# Side-chain preferences of a minibinder for a DUF4843 domain-containing protein

The target, a DUF4843 domain-containing protein from Belliella, has the sequence: MKNFKYIIFLILCSLTTTACFEVYEERYSFTDKLVEFQNAVVTNNATGRNYPLINQRTVGTVSYQVNLIGGHMAQDQEISYRILEEESNAESGVHYSIANAGTFTIPANSSFGYIEVERLAFERPGSTNFILVLELEGNENVAPSNNHMRIGISL

The starting design, a 63-residue minibinder, has the sequence: WEMLYNRILMMKQMIYKMLHMLDQSEDAGSERTKMRIAMLQEMLWILNKQDNFAYEQMEKEAQ

Predicted structure:
Amino acid sequence: MKNFKYIIFLILCSLTTTACFEVYEERYSFTDKLVEFQNAVVTNNATGRNYPLINQRTVGTVSYQVNLIGGHMAQDQEISYRILEEESNAESGVHYSIANAGTFTIPANSSFGYIEVERLAFERPGSTNFILVLELEGNENVAPSNNHMRIGISL
Amino acid sequence: WEMLYNRILMMKQMIYKMLHMLDQSEDAGSERTKMRIAMLQEMLWILNKQDNFAYEQMEKEAQ
């Protein structure tokens, strides 16, 4: 069994590498938790805005993914968000509906949460665009991402 | 700086796709999968710092 001591050596080297990785992970462990919109990561900002514009032009419900940075949390996190009224001209009950406006949940041990926006049927005057701008606020444990906390939804 | 910023965003998107696959996997609760998720989340944390820095440089260039 002359290969047995080489196998033991490889296992020991593996254990040493794991220990270094654990120290490295500890040094870079996440103390800050952030949330950001997936659409704000994958789509460039619209001209003159610090957020993208995402089309939701068909009647129905779309789920907007929100991503957690900083690692899974042991308990459900209720995340706050708001509508930027000064940048939005869409009206609740006219152009869109959000059943539980103002908050959504990131489940325990998950990287994702979702905000559901229902686009309602409405008559479009001329070529008018109706914009709904959402901004993440986070909670006591989770902050919004500086660059990706907003999306605009073009209804 | 815009090119670097866009590359950072592409890397974040790739990691989010991998996290989705791990969350949907049959062994999502295993220690191996938890360790892979933790490694991806550490990479995201680093990329987010680079994201913020690159964006700040882009804003400075626009001024």
């Amino acid at each position: 069994m002359k290969n047995f001591k080489y196998i033991i050596f490889l296992i020991l080297c593996s254990l040493t590498t794991t220990a270094c990785f654990e120290v490295y992970e500890e040094r870079y462990s996440f103390t800050d938790k952030l949330v950001e919109f997936q659409n704000a990561v994958v789509t460039n900002n619209a001209t003159g805005r610090n957020y993208p514009l995402i089309n939701q032009r068909t009647v129905g419900t779309v789920s907007y993914q929100v991503n957690l940075i900083g690692g899974h949390m042991a308990q459900d996190q209720e995340i706050s968000y708001r509508i930027l009224e000064e940048e939005s001209n869409a009206e609740s009950g006219v152009h869109y509906s959000i059943a539980n406006a103002g908050t959504f949940t990131i489940p325990a041990n998950s990287s994702f949460g979702y905000i559901e926006v229902e686009r309602l049927a409405f008559e479009r005057p001329g070529s008018t665009n109706f914009i709904l701008v959402l901004e993440l606020e986070g909670n006591e444990n989770v902050a919004p991402s500086n660059n990706h906390m907003r999306i605009g939804i073009s209804l | 700086w815009e090119m670097l910023y866009n590359r950072i965003l592409m890397m974040k998107q790739m990691i989010y796709k991998m996290l989705h696959m791990l969350d949907q996997s049959e062994d999502a609760g295993s220690e191996r999968t938890k360790m892979r998720i933790a490694m991806l989340q550490e990479m995201l944390w680093i990329l987010n710092k680079q994201d913020n820095f690159a964006y700040e440089q882009m804003e400075k260039e626009a001024q």

The binder meets the target with two helices. In helix 1, Lys12 forms a salt bridge with target Glu36, while Tyr16, Leu19 and His20 lie against strands bearing target Gln65, Asn67 and Phe112. Helix 2 runs past target Tyr28, Phe30 and the segment from Leu68 to His72, and extends to the loop holding target Asn147 and His148.

All structures and binding changes described here are computed by a model, and none is measured. Each candidate carries one mutation and is compared with the reference, the best design up to that point, which is initially the starting design.

## Positions along helix 1

After p.His20Gln, predicted affinity for the target is about the same. Like the histidine, the glutamine hydrogen-bonds to target Gln65 and rests against Phe112, so an amide appears able to stand in for the ring. The binder shifts and makes new contacts, including some with target Met1 and Phe4, but to no net advantage, and His20 stays.

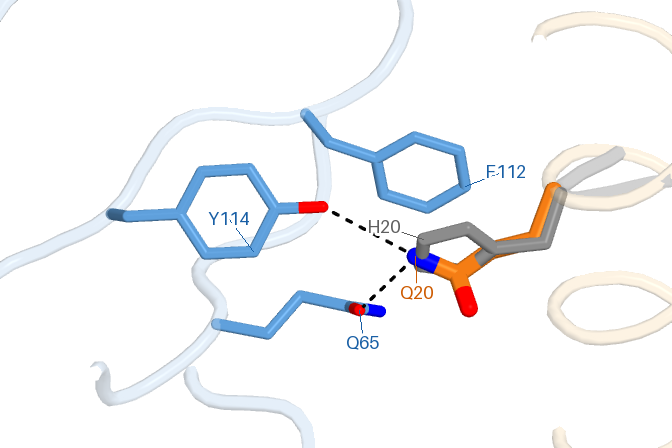
The p.His20Gln site with target Gln65, Phe112 and Tyr114, showing the superposed old side chain in gray, the new one in orange and target residues in blue. The close-ups each come from a single predicted structure, whose polar contacts are dashed; the text follows the consensus of the predictions, so the two can differ.

The model estimates that p.Arg7Glu leaves binding essentially unchanged. Neither side chain has a lasting contact with the target, which probably explains why the charge reversal is tolerated. Elsewhere, binder Glu56 gains a salt bridge to target Arg27 and binder Tyr16 leaves target Val41. The mutation is not kept.

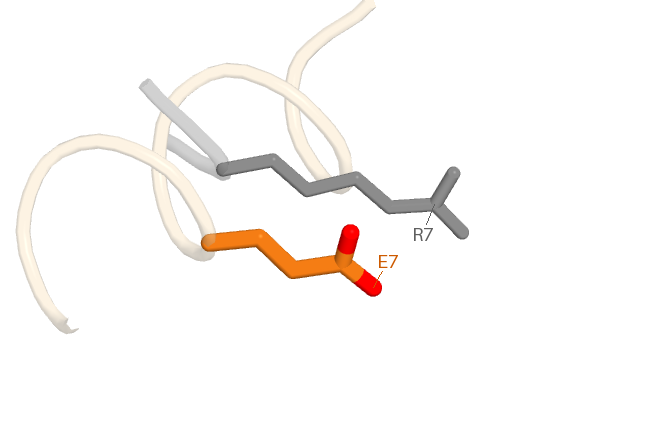
The p.Arg7Glu site, with no target residue near enough to be drawn.

On this prediction, p.Asp23Asn would make binding no different. The aspartate only grazes target His72 and the Ser110 to Phe112 stretch, and the similarly sized asparagine does no more. Removing the charge at this side-chain length seems to matter little, and the reference stands.

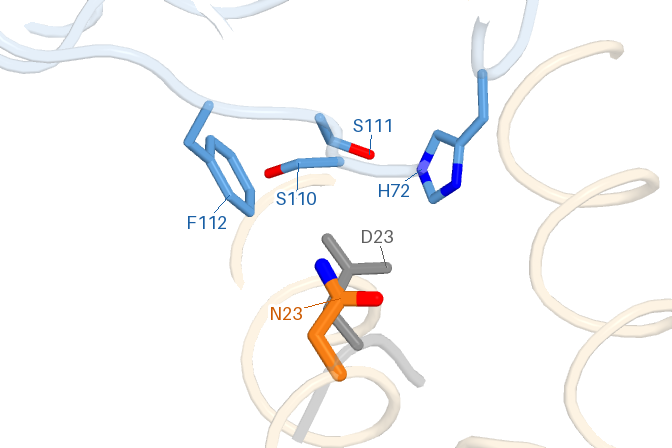
The p.Asp23Asn site with target His72, Ser110, Ser111 and Phe112.

## The middle of helix 2 and the Phe112 surface

Per the model, binding after p.Ile46Ser moves neither up nor down. The isoleucine has no steady partner in the starting complex, and the serine merely brushes target Leu15. Giving up hydrophobic bulk here apparently costs little, but it brings no benefit and Ile46 remains.

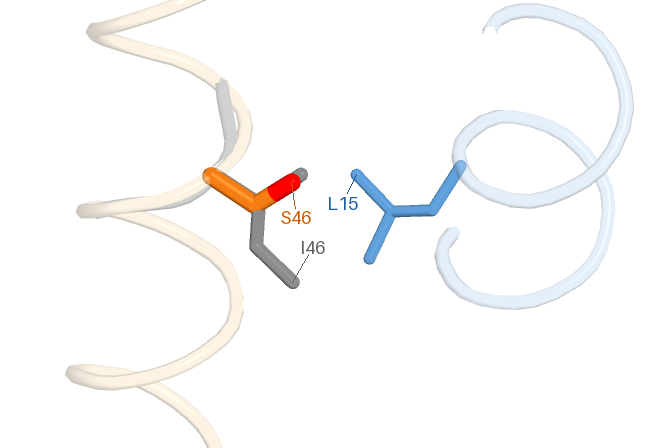
The p.Ile46Ser site in superposition, with target Leu15.

Following p.His20Val, computed affinity is maintained. Valine keeps the histidine's contact with target Phe112 but cannot hydrogen-bond to Gln65. Together with the glutamine result, this suggests that the hydrogen bond is dispensable; contact with the aromatic ring is what all three residues share. His20 is again retained.

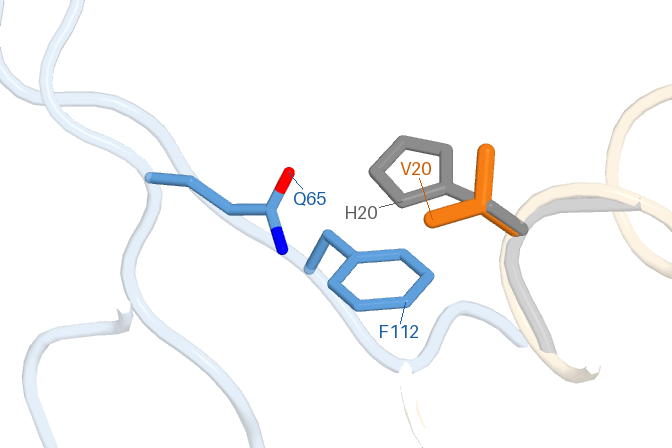
The p.His20Val site in superposition, with target Gln65 and Phe112.

If the binder is given p.Met39Gln, it is expected to bind no differently. Neither the methionine nor its polar replacement holds a contact with the target in these structures, so there is little to gain or lose. The reference is unchanged.

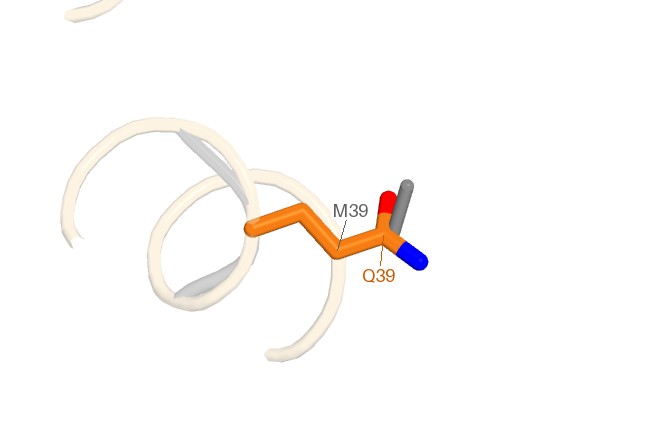
The p.Met39Gln site in superposition, with no target residue close enough to show.

After p.Asn48Gln, predicted affinity stays about level. The asparagine lies against target Ile69, and the longer glutamine also reaches Leu34. Contacts appear with the target's N-terminal region, while binder Asn52 loses its hydrogen bond to target Asn147. These changes may offset one another, and the mutation is dropped.

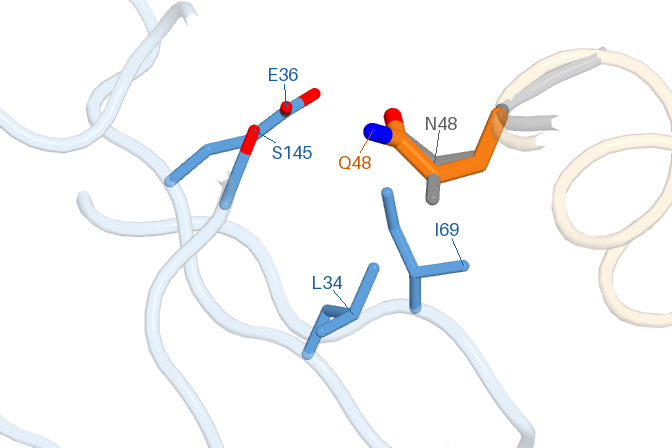
The p.Asn48Gln site in superposition, with target Leu34, Glu36, Ile69 and Ser145.

## Helix 2 from Phe30 to the Asn146 loop

The model estimates that p.Glu42Arg boosts binding. The glutamate rests on target Tyr28 but sits close to the like-charged Glu25. Arginine removes that pairing and lies against target Phe30, an aromatic surface that suits its long chain and flat, cationic tip. Both the relief of repulsion and the new packing may contribute. This candidate becomes the reference.

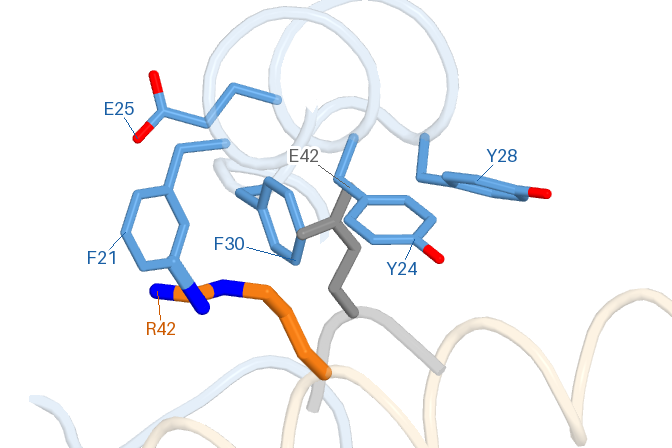
The p.Glu42Arg site with target Phe21, Tyr24, Glu25, Tyr28 and Phe30.

On this prediction, p.Asn52Asp would make binding stronger. The asparagine hydrogen-bonds to target Asn147, whereas the aspartate bonds to the adjacent Asn146 and also sits snugly against it. A carboxylate is a good hydrogen-bond acceptor, which may give it a better hold on this asparagine-rich loop. The reference now carries p.Glu42Arg/p.Asn52Asp.

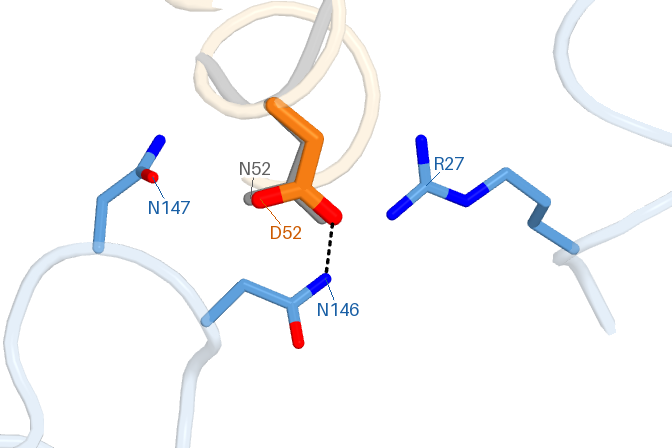
The p.Asn52Asp site in superposition, with target Arg27, Asn146 and Asn147.

Per the model, binding after p.Leu44Phe moves sharply downward. Both side chains contact target Ile69. Elsewhere, binder Leu19 loses target Phe112, although binder Tyr16 and Trp45 gain partners. The rigid ring may fit poorly where leucine sits comfortably, but the contacts alone do not account for so large a drop. Leu44 is retained.

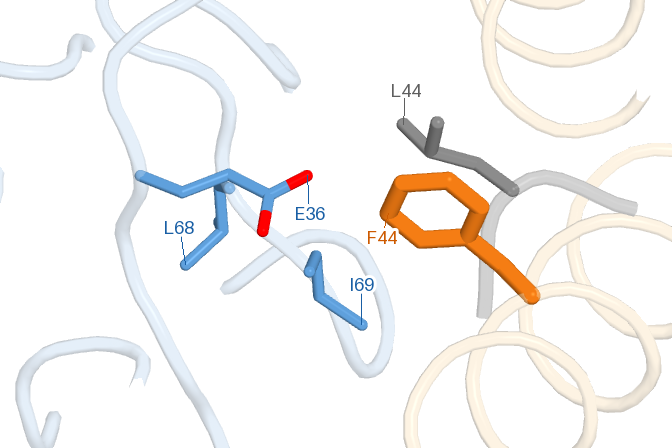
The p.Leu44Phe site with target Glu36, Leu68 and Ile69.

Following p.Lys49Gln, predicted affinity holds steady. Glutamine lies against target Tyr28 just as lysine does, so this contact does not seem to require a positive charge. A salt bridge appears between binder Glu56 and target Arg27 without any overall gain, and Lys49 stays.

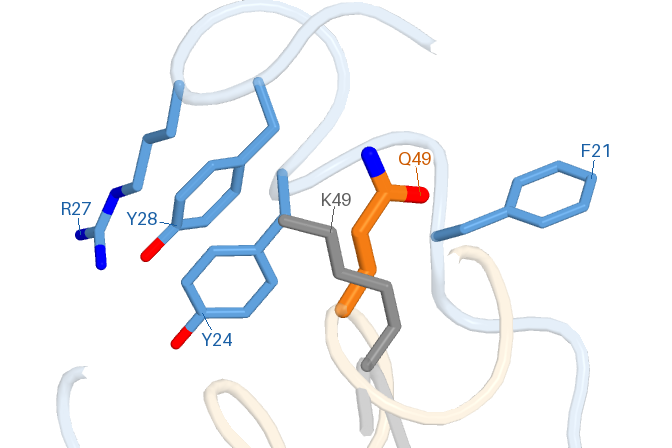
The p.Lys49Gln site with target Phe21, Tyr24, Arg27 and Tyr28.

## Around Val42, His148 and Leu34

If the binder is given p.Gln13Met, it is expected to bind about as well as the reference. In the reference, this helix 1 glutamine touches target Val42 and hydrogen-bonds to the backbone of Val41. Methionine keeps only the Val42 contact, perhaps making up for the lost bond with its greater hydrophobicity. The mutation is not adopted.

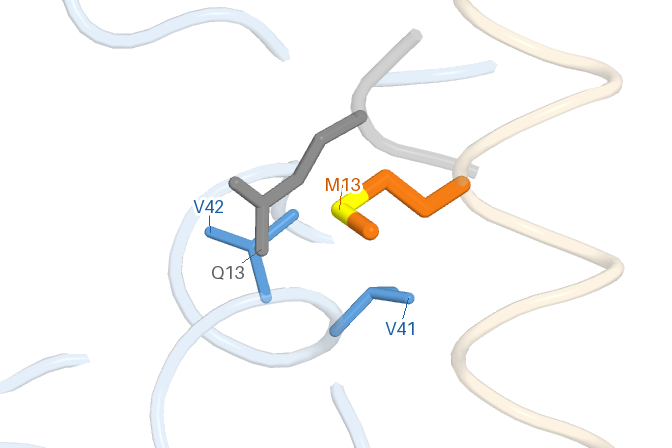
The p.Gln13Met site with target Val41 and Val42.

After p.Asp51Thr, predicted affinity is lower. The aspartate, in helix 2, hydrogen-bonds to target Asn147 and His148, and the threonine scarcely reaches either. Binder Leu9 also loses His148, and new hydrogen bonds from binder Tyr5 and Asp52 do not compensate. The carboxylate's bonds thus appear to outweigh any repulsion from nearby target Glu36, and Asp51 is kept.

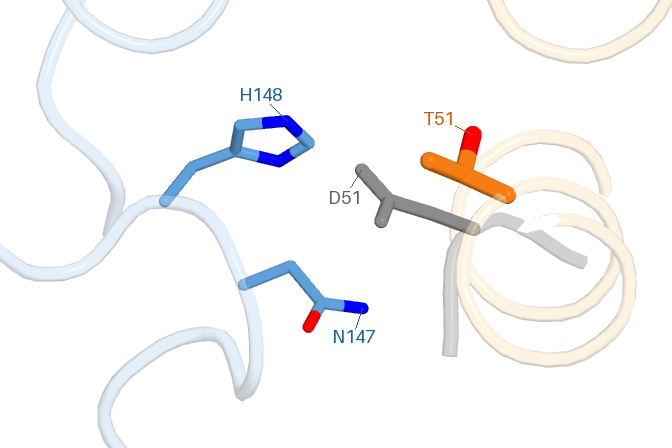
The p.Asp51Thr site with target Asn147 and His148.

The model estimates that p.Asn48His diminishes binding. Histidine adds target Leu34 and Ser145 to the existing Ile69 contact, but binder Asp52 loses its hold on target Asn146. The tolerated glutamine also cost position 52 a hydrogen bond, in an earlier reference, so that loss may not be the whole cause. A rigid ring may be harder to accommodate here than a flexible amide. Asn48 remains.

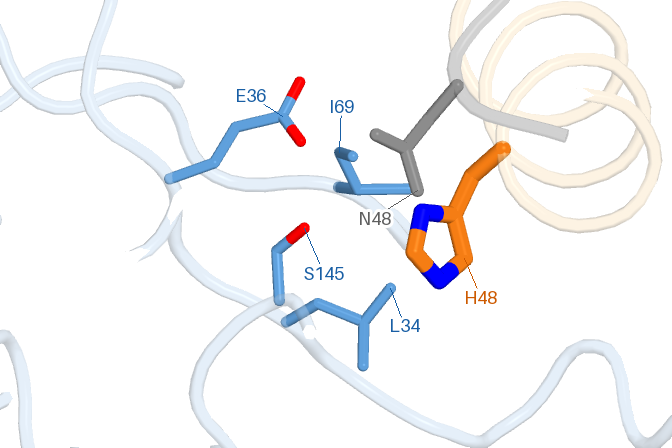
The p.Asn48His site with target Leu34, Glu36, Ile69 and Ser145.

## The His72 loop and the target's 20–30 segment

On this prediction, p.Gln41Ile would make binding weaker. The glutamine hydrogen-bonds to the backbone of target Leu68, Gly70 and Gly71, and to Ser111. Isoleucine lies against the glycines but forms none of these bonds. Covering polar backbone groups without supplying a partner is the likely penalty, and the reference keeps Gln41.

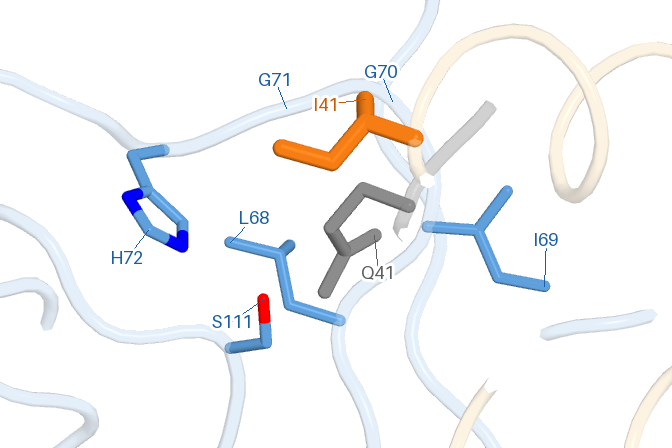
The p.Gln41Ile site with target Leu68, Ile69, Gly70, Gly71, His72 and Ser111.

Per the model, binding after p.Arg42Val moves downward. The short valine hardly meets target Phe30, against which the arginine lies, and binder Trp45 loses its contact with target Ile69. Since valine also avoids the original clash of charges, arginine probably offers something more, through its reach or its positive charge. Arg42 is retained.

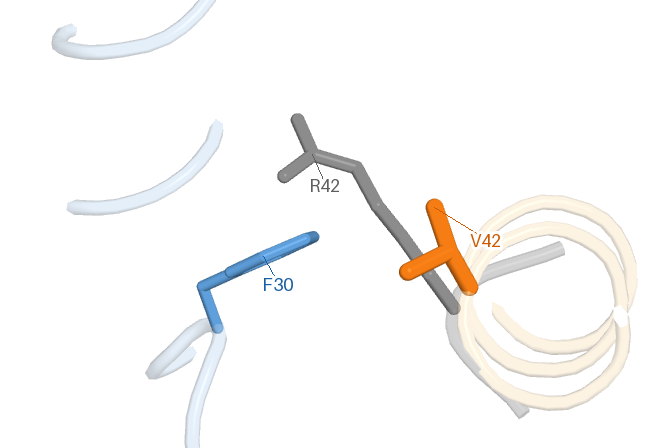
The p.Arg42Val site with target Phe30.

Following p.Gln50Met, computed affinity is roughly maintained. Neither residue engages the target consistently in this comparison, so the added hydrophobicity finds no evident use. The binder shifts and its Leu44 loses contact with target Ile69, at no clear cost. The reference stands.

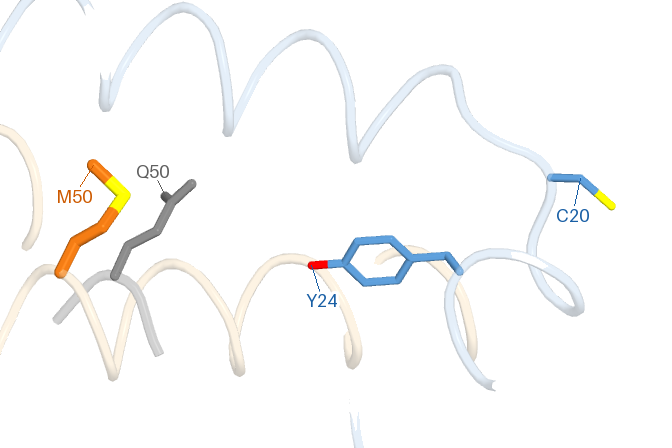
The p.Gln50Met site with target Cys20 and Tyr24.

If the binder is given p.Asp23Glu, it is predicted to bind the target better. Where the helix 1 aspartate only skims the surface, glutamate hydrogen-bonds to target His72 and to both the side chain and backbone of Ser111, and settles against these residues and Ser110. Because asparagine made no difference here, the gain most plausibly comes from the extra methylene bringing the carboxylate within reach. This candidate becomes the reference.

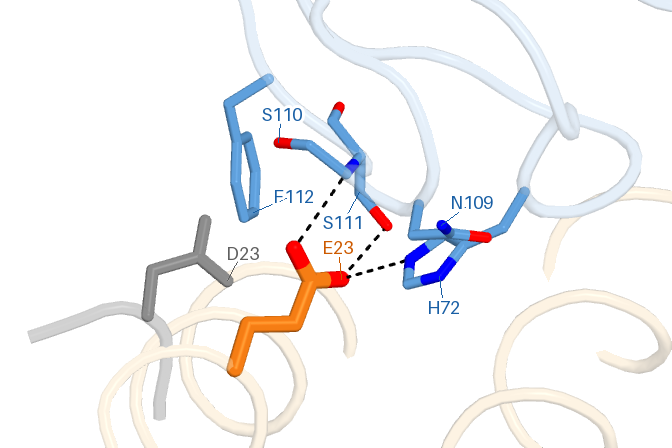
The p.Asp23Glu site with target His72, Asn109, Ser110, Ser111 and Phe112.

After p.Lys49Glu, predicted affinity is about the same. In this reference the lysine makes only glancing contact with target Glu22, and the glutamate does likewise with Tyr24. Binder Trp45 trades target Ser29 and Phe30 for Asp32 and Leu34. With positive, neutral and negative residues all tolerated, position 49 seems indifferent to charge, and the lysine stays.

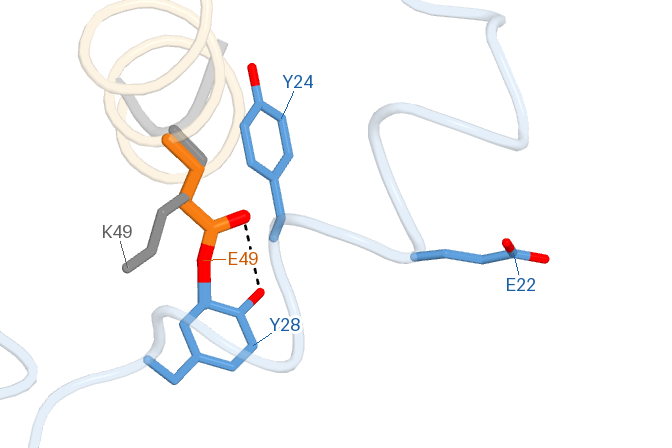
The p.Lys49Glu site with target Glu22, Tyr24 and Tyr28.

## The interface as a whole

The best design carries p.Asp23Glu/p.Glu42Arg/p.Asn52Asp and has the sequence: WEMLYNRILMMKQMIYKMLHMLEQSEDAGSERTKMRIAMLQRMLWILNKQDDFAYEQMEKEAQ

It is predicted to bind far better than the starting design, and the model is confident in its interface. In this complex, binder Met11, Ile15, Met18, Met39, Leu40, Met43 and Ile46 also form a hydrophobic face against the target's N-terminal residues. Arg42 shows no steady contact here, so its packing on target Phe30 is less certain than its predicted benefit.

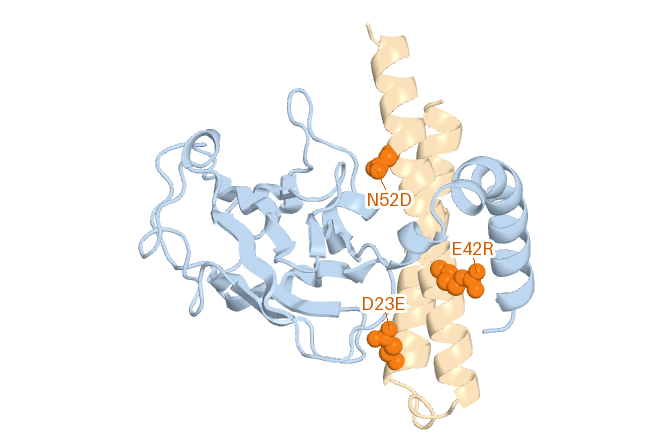
The final complex, with the target in pale blue, the binder in pale orange and the side chains that differ from the starting design as orange spheres.

The predictions favor a binder that supplies hydrogen-bond partners to the target's loops. Gln41 serves the backbone from target Leu68 to Gly71, a glutamate at position 23 reaches target His72 and Ser111, and aspartates at 51 and 52 hold the Asn146 to His148 loop. Position 42 does best with arginine, position 44 with leucine against target Ile69, and position 48 with an amide. Binder Lys12, Tyr16 and Trp45 also sit in the interface, though their importance is untested, while positions 7, 13, 20, 39, 46, 49 and 50 tolerate the substitutions tried.

The predictions argue against an acid at position 42 near target Glu25, against the branched replacements tried at 41, 42 and 51, and against a ring at 48 or, most of all, at 44.